The target is the PTS system glucose-specific component IIC/IIB/IIA from Bacillota, possibly just one domain of it.

Target sequence: MFLKFKKEEDICSPINGTVKPITEAPDPAFSQKMMGDGFCVEPEDGVVVSPVKGTVATVFPTKHAVGITTKKGLELIIHFGMETVSLNGEGFTALVEAGDKVDVGDELLKVDIEKIKDKVPSLVTPVVVSNAEGKTFDLVKEGKVNRGEVVLKVK

Starting nanobody, numbered sequentially along the chain: QVQLVESGGGLVQAGGSLRLSCAASGSVSSIYVTGWYRQAPGKERELVAAIFRRSSTTYYADSVKGRFTISRDNAKNTVYLQMNSLKPEDTAVYYCAAVAFDLETKYWGQGTQVTVSS

Folding the sequences together gives this model.
Amino acid sequence: MFLKFKKEEDICSPINGTVKPITEAPDPAFSQKMMGDGFCVEPEDGVVVSPVKGTVATVFPTKHAVGITTKKGLELIIHFGMETVSLNGEGFTALVEAGDKVDVGDELLKVDIEKIKDKVPSLVTPVVVSNAEGKTFDLVKEGKVNRGEVVLKVK
Amino acid sequence: QVQLVESGGGLVQAGGSLRLSCAASGSVSSIYVTGWYRQAPGKERELVAAIFRRSSTTYYADSVKGRFTISRDNAKNTVYLQMNSLKPEDTAVYYCAAVAFDLETKYWGQGTQVTVSS
Repeated sequence: MFLKFKKEEDICSPINGTVKPITEAPDPAFSQKMMGDGFCVEPEDGVVVSPVKGTVATVFPTKHAVGITTKKGLELIIHFGMETVSLNGEGFTALVEAGDKVDVGDELLKVDIEKIKDKVPSLVTPVVVSNAEGKTFDLVKEGKVNRGEVVLKVK
Repeated sequence: QVQLVESGGGLVQAGGSLRLSCAASGSVSSIYVTGWYRQAPGKERELVAAIFRRSSTTYYADSVKGRFTISRDNAKNTVYLQMNSLKPEDTAVYYCAAVAFDLETKYWGQGTQVTVSS
């Protein structure tokens, strides 16, 4: 066969919940793609897993967000909720650290949603590729998803 | 804290060009991404273009692709928006905005008026 490698990368949902286009995120920096292109998820629970195979690039000090870099160099950010930096880590437990290798489904964060849901304006969680220039983003799943289901194809 | 100061706005005829500048001062190493928004009368602010501080990655709204170019000069802590082939529908107040490293804290300039006459 002439094809020697897959031209696109799959990005899975990191959370059980409802997938929506990134344009529906309630923060214009995400919804207008200033932070990159991707999707967002309204979470059903607080278990956050890696959406990709890659290396943890950063766990933000307040643990509200995690950055992951894939082998092909996609730079993903998972940003749990809106205005969650203001919680100063309350309700968040990190299960990984920078430099860790992860696969799809490996746990990254545990979030106590019941503790935080009334302290922030939204739990909607962007999942964006920050180095989006020159790439095509195909959202192949919207609506209800389980962790690990493919939702976005990037090429 | 970061302060953003825009300059370069003005009145220009359709088909003309302007270059906007956004000079950043203060804790400039805390900036993650800088962009230009615009707001026409009676409309909401819309993102026009953005550039990441640590990479050459850029974003452009479809309405400005091929006409506008965002760039930066890190030595001057300044981001530029070169606006070519201007149209009357580009008339707006243009705001420089930055998102901090925490991905949530935002800084805004005061805005600069761009008026494109027919």

Every structure and binding outcome here is a computed prediction, and none has been measured.

## Mutant 1: D102N

Q: The binder's Asp102, in CDR3, makes a backbone hydrogen bond to the target's His64 and rests against its Val85. How does D102N look for predicted binding?

A: Promising: predicted binding improves. Asn102 keeps the same contacts, so they do not explain the gain. A neutral amide may be cheaper than a carboxylate to shield from water beside a valine. This mutant becomes the parent, the best design so far, on which later edits are made.

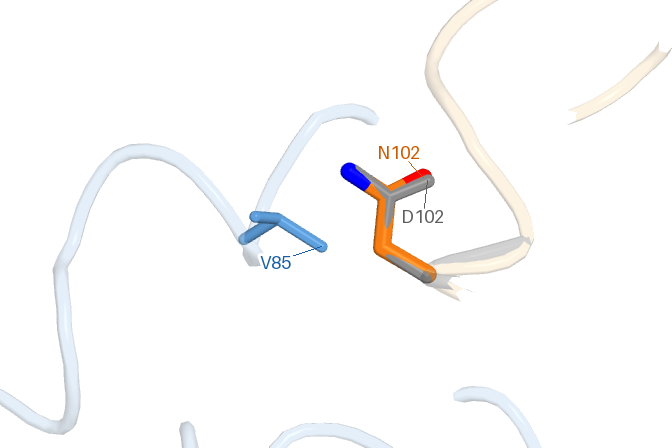
D102N beside the target's Val85, with the old side chain gray, the new one orange and target residues blue. Dashes in these pictures mark polar contacts in a single prediction; the text follows the consensus of the predictions, so the two can differ.

## Mutant 2: Y32G

Q: The binder's Tyr32, in CDR1, lies against the target's Met35. Is the Y32G mutant predicted to bind worse than the parent?

A: Yes, far worse, and no reliable complex is modelled. Glycine removes the ring that covered the methionine and makes the loop more flexible, either of which could explain the loss. The parent stays.

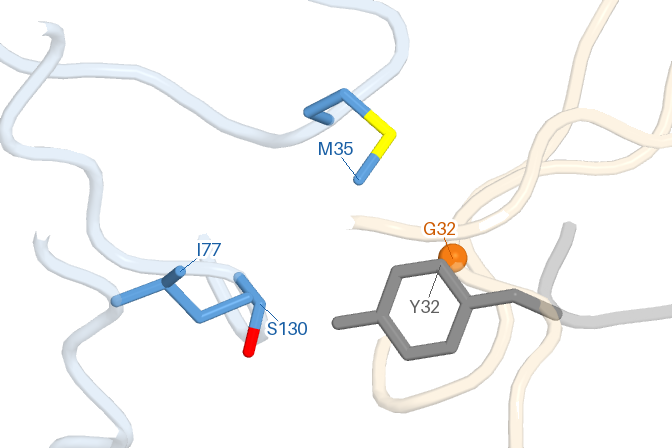
Y32G with the target's Met35, Ile77 and Ser130.

## Mutant 3: Y32W and T58R

Q: The binder's Tyr32 touches the target's Met35, while its Thr58, in CDR2, hydrogen-bonds to the target's Glu133 through both backbone and side chain. Would Y32W with T58R strengthen the predicted grip?

A: No, the modelled grip weakens. Trp32 touches Met35 and also reaches the target's Ile77. Arg58 keeps the backbone bond and leans on Glu133, but loses the side-chain bond without forming a salt bridge. That loss or the bulkier ring could be responsible, and neither edit is kept.

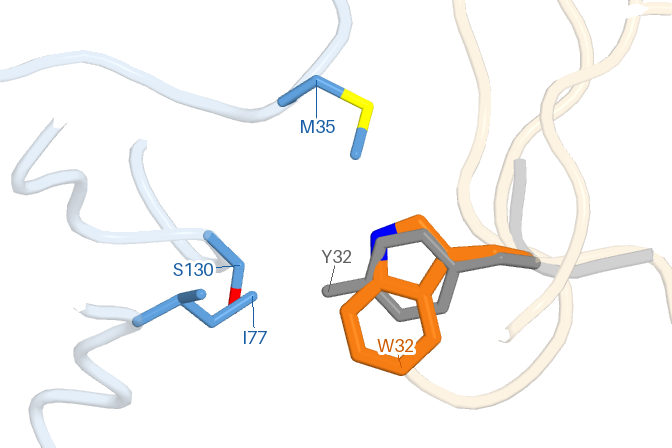
Y32W with the target's Met35, Ile77 and Ser130.

## Mutant 4: K106N

Q: The binder's Lys106, in CDR3, forms a salt bridge with the target's Asp27. Does K106N hurt predicted binding?

A: Yes, it hurts badly, leaving the prediction without a trustworthy binding mode. Asparagine is shorter than lysine and uncharged, so it cannot replace the salt bridge, which probably helps anchor this end of the loop. Lys106 stays.

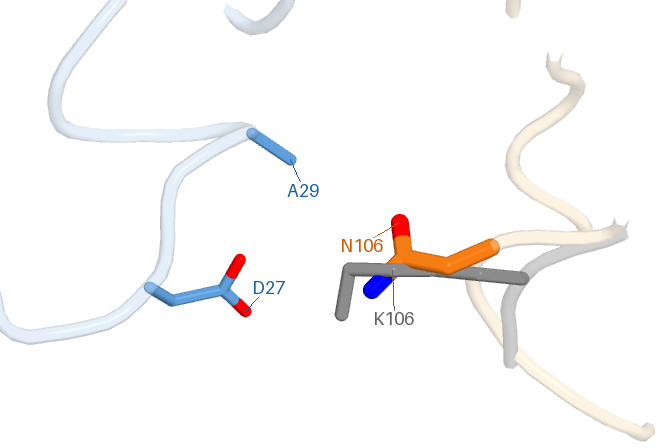
K106N, laid onto the parent's pose, with the target's Asp27 and Ala29.

## Mutant 5: T57D and F101N

Q: The binder's Thr57, in CDR2, sits against the target's Asn131, and its Phe101, in CDR3, only grazes the target's Phe60. Would T57D with F101N tighten or loosen the predicted grip?

A: Tighten it, by the prediction. Asp57 still meets Asn131, although it brings a negative charge near the target's Glu133, and Asn101 still grazes Phe60. These contacts offer no clear reason for the gain. Replacing a little-used hydrophobic ring with a polar group may help, but neither edit can be credited separately. Both pass into the new parent.

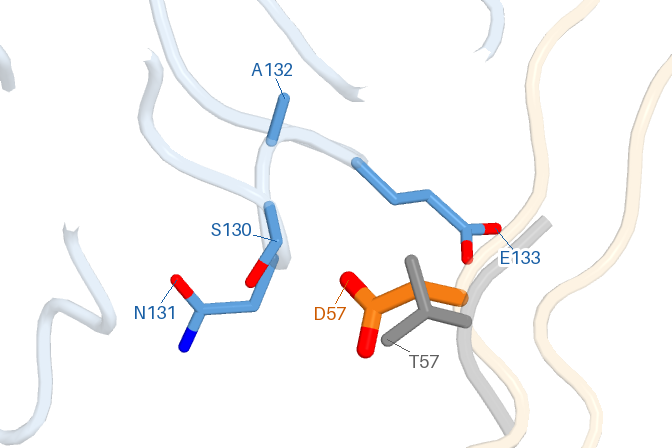
T57D with the target's Ser130, Asn131, Ala132 and Glu133.

## Mutant 6: A50L and L103Y

Q: The binder's Ala50, in CDR2, brushes the target's Met34. Its Leu103, in CDR3, nestles among the target's Met35, Phe60, Ile77 and His79. Is A50L with L103Y a predicted gain, a loss, or neutral?

A: A large predicted loss, with no dependable pose. Both edits add bulk: leucine may crowd Met34, and tyrosine may be too long and polar for the largely hydrophobic hollow that holds Leu103. Either could be at fault, and both are dropped.

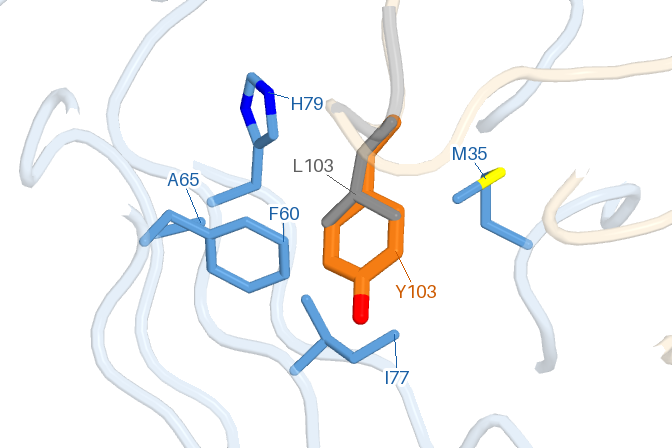
L103Y with the target's Met35, Phe60, Ala65, Ile77 and His79.

## Mutant 7: Y32I and F52L

Q: The binder's Tyr32 and its CDR2 residue Phe52 both contact the target's Met35, and Phe52 also touches the target's Ser130. How does Y32I with F52L look for predicted binding?

A: Very poor; predicted binding deteriorates sharply and no convincing complex emerges. Both positions remain hydrophobic, so greasiness alone seems insufficient around Met35. The loss of the Tyr32 ring would fit the Y32G result, though F52L may contribute. The parent is unchanged.

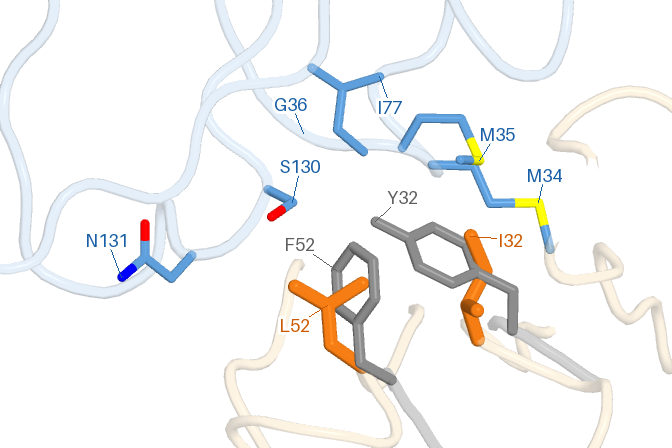
F52L and Y32I with the target's Met34, Met35, Gly36, Ile77, Ser130 and Asn131.

## Mutant 8: A98V and E104K

Q: In the binder's CDR3, Ala98 lightly touches the target's Met34. Its Glu104 hydrogen-bonds to the target's His79 and Thr84 and to the backbone of Glu83, Thr84 and Val85, while packing against His79, Glu83 and Val85. Is the mutant with A98V and E104K predicted to bind worse than the parent?

A: Yes, much worse, and it cannot be placed on the target with confidence. A carboxylate suits a nest of backbone NH groups because it accepts hydrogen bonds, which lysine's charged amine cannot do. E104K is thus the likelier cause, but A98V is not cleared. Neither is kept.

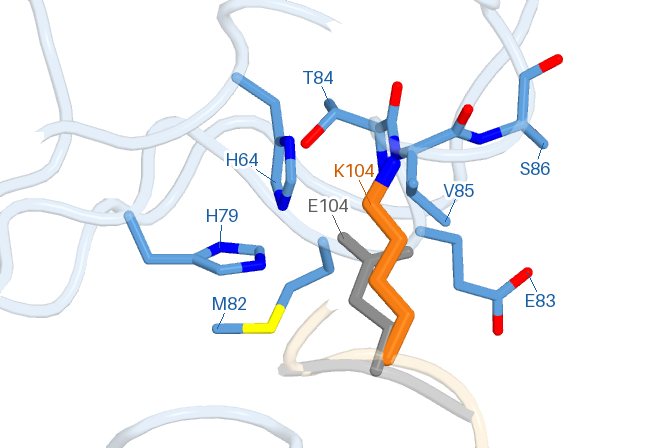
E104K, laid onto the parent's pose, with the target's His64, His79 and Met82 through Ser86.

## Mutant 9: N101D

Q: The binder's Asn101 makes only glancing contact with the target's Phe60. Would N101D strengthen the predicted grip?

A: No, predicted binding stays roughly where it was. Asp101 is just as marginal a neighbor of Phe60, and its charge probably remains in water, where it matters little. The parent keeps Asn101.

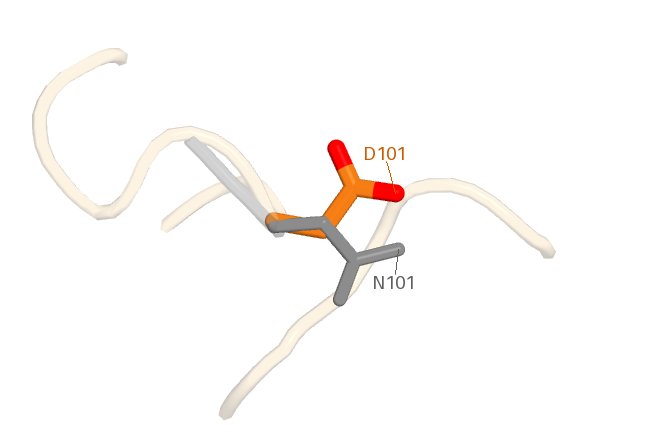
N101D, with no target residue close enough to be drawn.

## Mutant 10: S56A

Q: The binder's Ser56, in CDR2, skims the target's Glu133. Does S56A hurt predicted binding?

A: No, predicted binding is essentially unchanged. Ala56 makes the same faint contact, suggesting that the serine hydroxyl does little at the interface. With nothing gained, Ser56 stays.

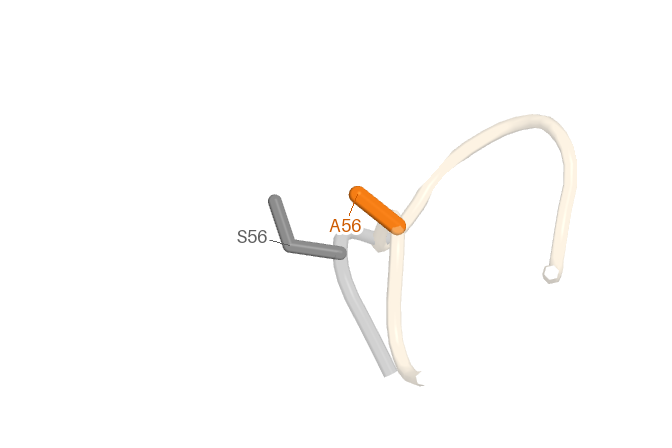
S56A, with no target residue near enough to be shown.

## Mutant 11: L103I and E104K

Q: The binder's Leu103 sits among the target's Met35, Phe60, Ile77 and His79, and its Glu104 bonds to the target's His79 and the stretch from Glu83 to Val85. Would L103I with E104K tighten or loosen the predicted grip?

A: Loosen it greatly, in the model, and no credible pose remains. This mutant shares E104K with mutant 8, which adds to the suspicion that the carboxylate matters. Isoleucine branches closer to the backbone than leucine and might also fit less well, but its effect cannot be separated. Both edits are discarded.

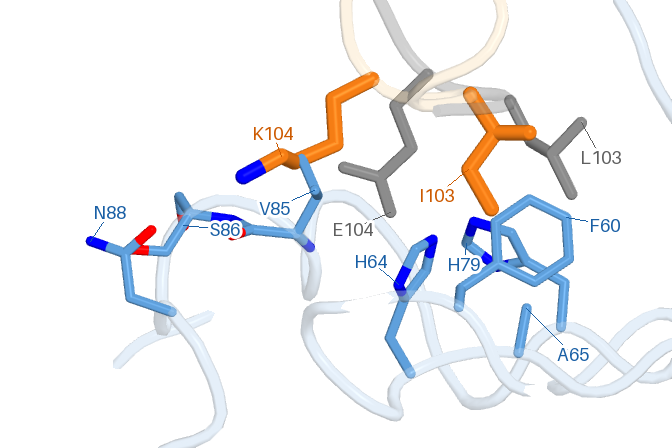
L103I and E104K, laid onto the parent's pose, with the target's Phe60, His64, Ala65, His79, Val85, Ser86 and Asn88.

## Mutant 12: F52T and A97I

Q: The binder's Phe52 lies against the target's Met35 and Ser130, and its Ala97, in CDR3, hardly reaches the target's Met34. Is F52T with A97I a predicted gain, a loss, or neutral?

A: A predicted loss. Thr52 gives up Met35 and only brushes Ser130. Ile97 now presses on Met34, but the binder's framework residue Tyr37 loses its own contact with that methionine. The larger residue at 97 may simply displace an existing contact, while the short threonine offers nothing in place of the ring. The parent stays.

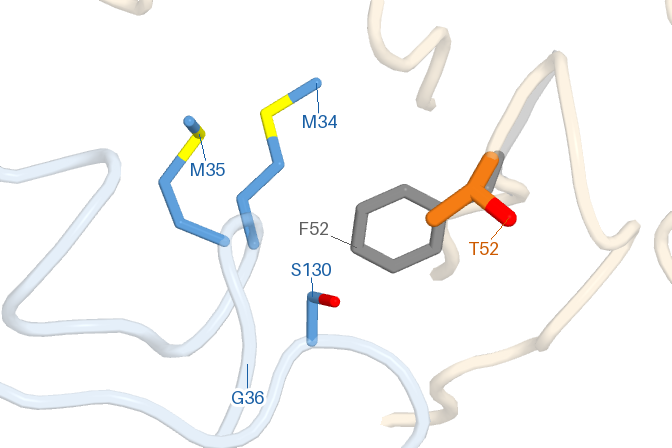
F52T with the target's Met34, Met35, Gly36 and Ser130.

## Mutant 13: L103Y and K106R

Q: The binder's Leu103 contacts the target's Met35, Phe60, Ile77 and His79, and its Lys106 pairs with the target's Asp27. How does L103Y with K106R look for predicted binding?

A: Very poor; predicted binding falls steeply. Arg106 preserves the salt bridge and adds contact with the target's Ala29. Tyr103 keeps Met35 and Ile77 but trades Phe60 and His79 for the target's Ala65, and the binder's Phe52 comes away from Met35. This points to an ill-fitting tyrosine, in line with mutant 6, although it is never tried alone. Neither edit is kept.

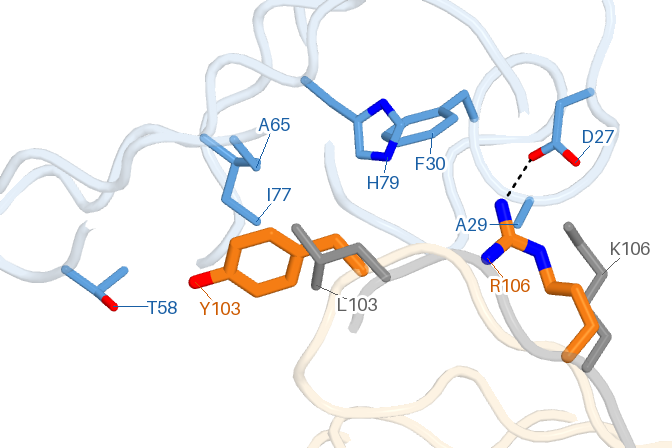
L103Y and K106R with the target's Asp27, Ala29, Phe30, Thr58, Ala65, Ile77 and His79.

## Mutant 14: F52K

Q: The binder's Phe52 rests on the target's Met35 and Ser130. Is the F52K mutant predicted to bind worse than the parent?

A: No, it is predicted to be about equivalent. Lys52 loses the ring's packing but hydrogen-bonds to the backbone of Ser130, which may compensate. Position 52 therefore appears not to need an aromatic residue, and the losses in mutants 7 and 12 may owe much to their other edits. The parent retains Phe52.

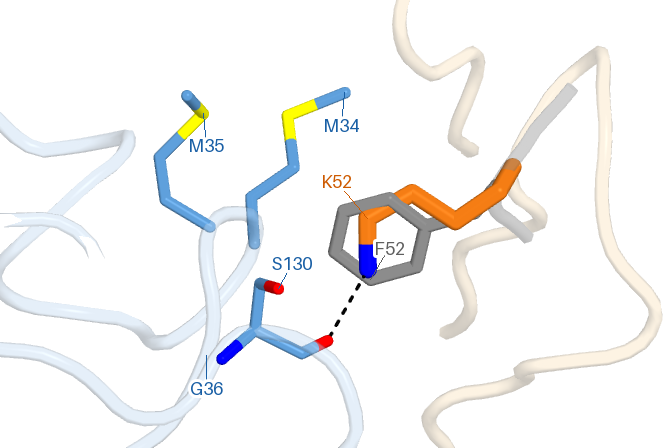
F52K with the target's Met34, Met35, Gly36 and Ser130.

## Mutant 15: N102D and L103G

Q: The binder's Asn102 makes a backbone hydrogen bond to the target's His64 and touches its Val85, while the binder's Leu103 occupies the hollow beside the target's Met35 and Phe60. Would N102D with L103G strengthen the predicted grip?

A: No, the modelled grip weakens drastically, and the binder's placement becomes uncertain. N102D undoes the first favorable edit, but the starting design forms a modelled complex with Asp102. Glycine at 103, which would empty the hollow and loosen the loop, is probably the larger problem. Both edits are dropped.

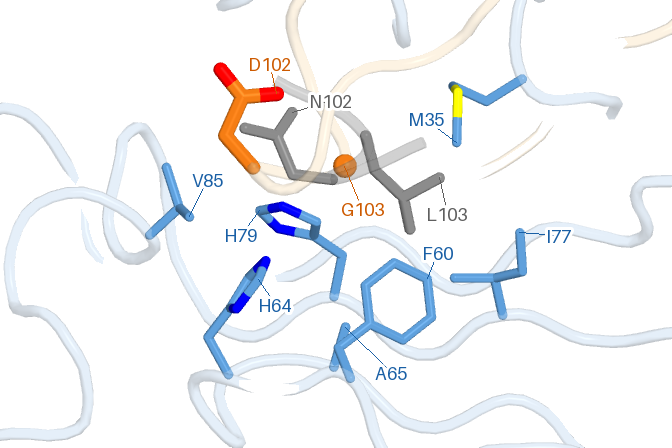
L103G and N102D with the target's Met35, Phe60, His64, Ala65, Ile77, His79 and Val85.

## Mutant 16: A97Y and V99T

Q: In the binder's CDR3, Ala97 grazes the target's Met34, and Val99 packs against both Met34 and Met35. Does A97Y with V99T hurt predicted binding?

A: Yes, severely, and the prediction yields no reliable arrangement. Tyrosine may overfill a space where isoleucine already seemed to displace the binder's Tyr37. Threonine has valine's shape but brings a hydroxyl up against the methionines. Either change could do the damage, and the parent stays.

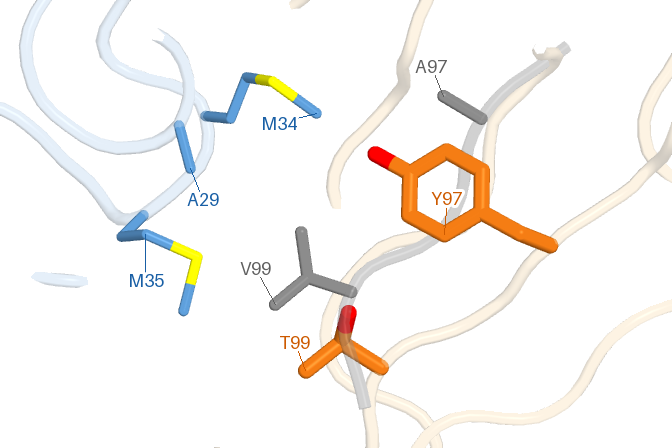
V99T and A97Y with the target's Ala29, Met34 and Met35.

## Mutant 17: S56R

Q: The binder's Ser56 lies just within reach of the target's Glu133. Would S56R tighten or loosen the predicted grip?

A: Likely neither, as predicted binding is about the same. Despite its opposite charge, Arg56 only skims Glu133 and forms no salt bridge. Together with S56A, this suggests an exposed position that tolerates both small and large residues. Ser56 is retained.

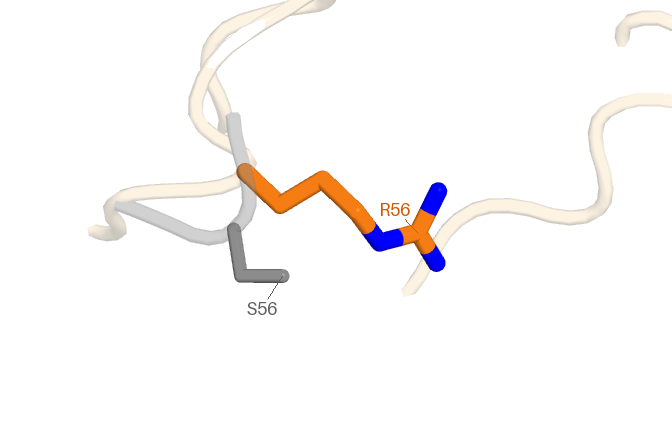
S56R, with no target residue close enough to appear.

## Mutant 18: F52R and L103D

Q: The binder's Phe52 touches the target's Met35 and Ser130, and its Leu103 is surrounded by the target's Met35, Phe60, Ile77 and His79. Is F52R with L103D a predicted gain, a loss, or neutral?

A: A large predicted loss, with no believable complex. Since position 52 accepts lysine, suspicion falls mainly on Asp103, which would bury a charge among mostly hydrophobic side chains. Arginine is bulkier than lysine, however, and may contribute. Neither edit is kept.

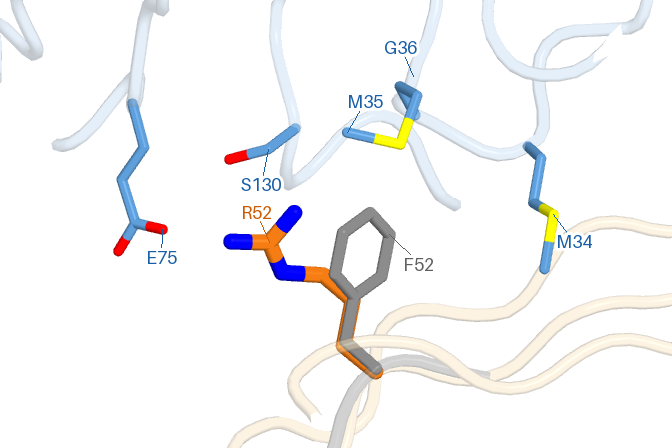
F52R, laid onto the parent's pose, with the target's Met34, Met35, Gly36, Glu75 and Ser130.

## What the target wants

The best design overall is mutant 5, carrying T57D, F101N and D102N. It is predicted to bind far better than the starting design, with a confidently modelled interface.

Final sequence: QVQLVESGGGLVQAGGSLRLSCAASGSVSSIYVTGWYRQAPGKERELVAAIFRRSSDTYYADSVKGRFTISRDNAKNTVYLQMNSLKPEDTAVYYCAAVANNLETKYWGQGTQVTVSS

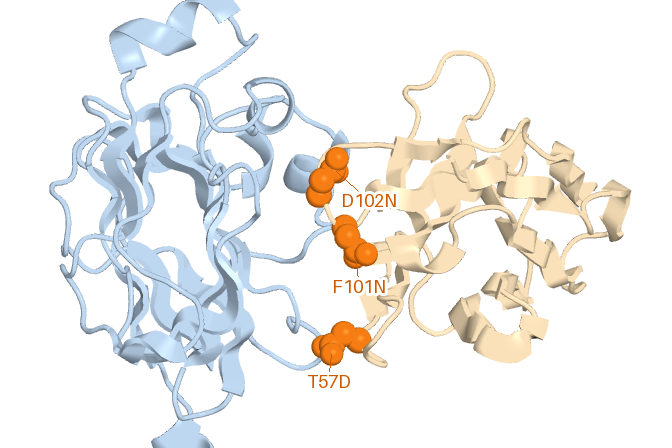
The whole final complex, with the target pale blue, the binder pale orange and the side chains that differ from the start as orange spheres.

The predictions favor close hydrophobic cover for the target's Met34 and Met35. The binder supplies it through Tyr32, Val33, Tyr37, Leu47, Phe52 and Val99. Tyrosine is the best residue tried at 32, whereas 52 also accepts a lysine that bonds to the target's backbone.

In the binder's CDR3, they favor leucine at 103 for the hollow by the target's Phe60 and Ile77, glutamate at 104 for the hydrogen-bond donors from Glu83 to Val85, and lysine at 106 opposite Asp27. The lysine's value is shown by a lone edit, while the evidence for 103 and 104 comes from paired edits.

Around this core, the predictions favor the binder's neutral Asn102, the pairing of Asp57 with Asn101, and keeping Thr58 bonded to the target's Glu133. Position 56 is permissive, and 101 accepts asparagine or aspartate. The changes to avoid, on the same computed evidence, are stripping the ring from 32, removing the charge at 106, reversing it at 104, replacing Leu103, and probably enlarging the alanines at 50, 97 and 98 beside the target's Met34.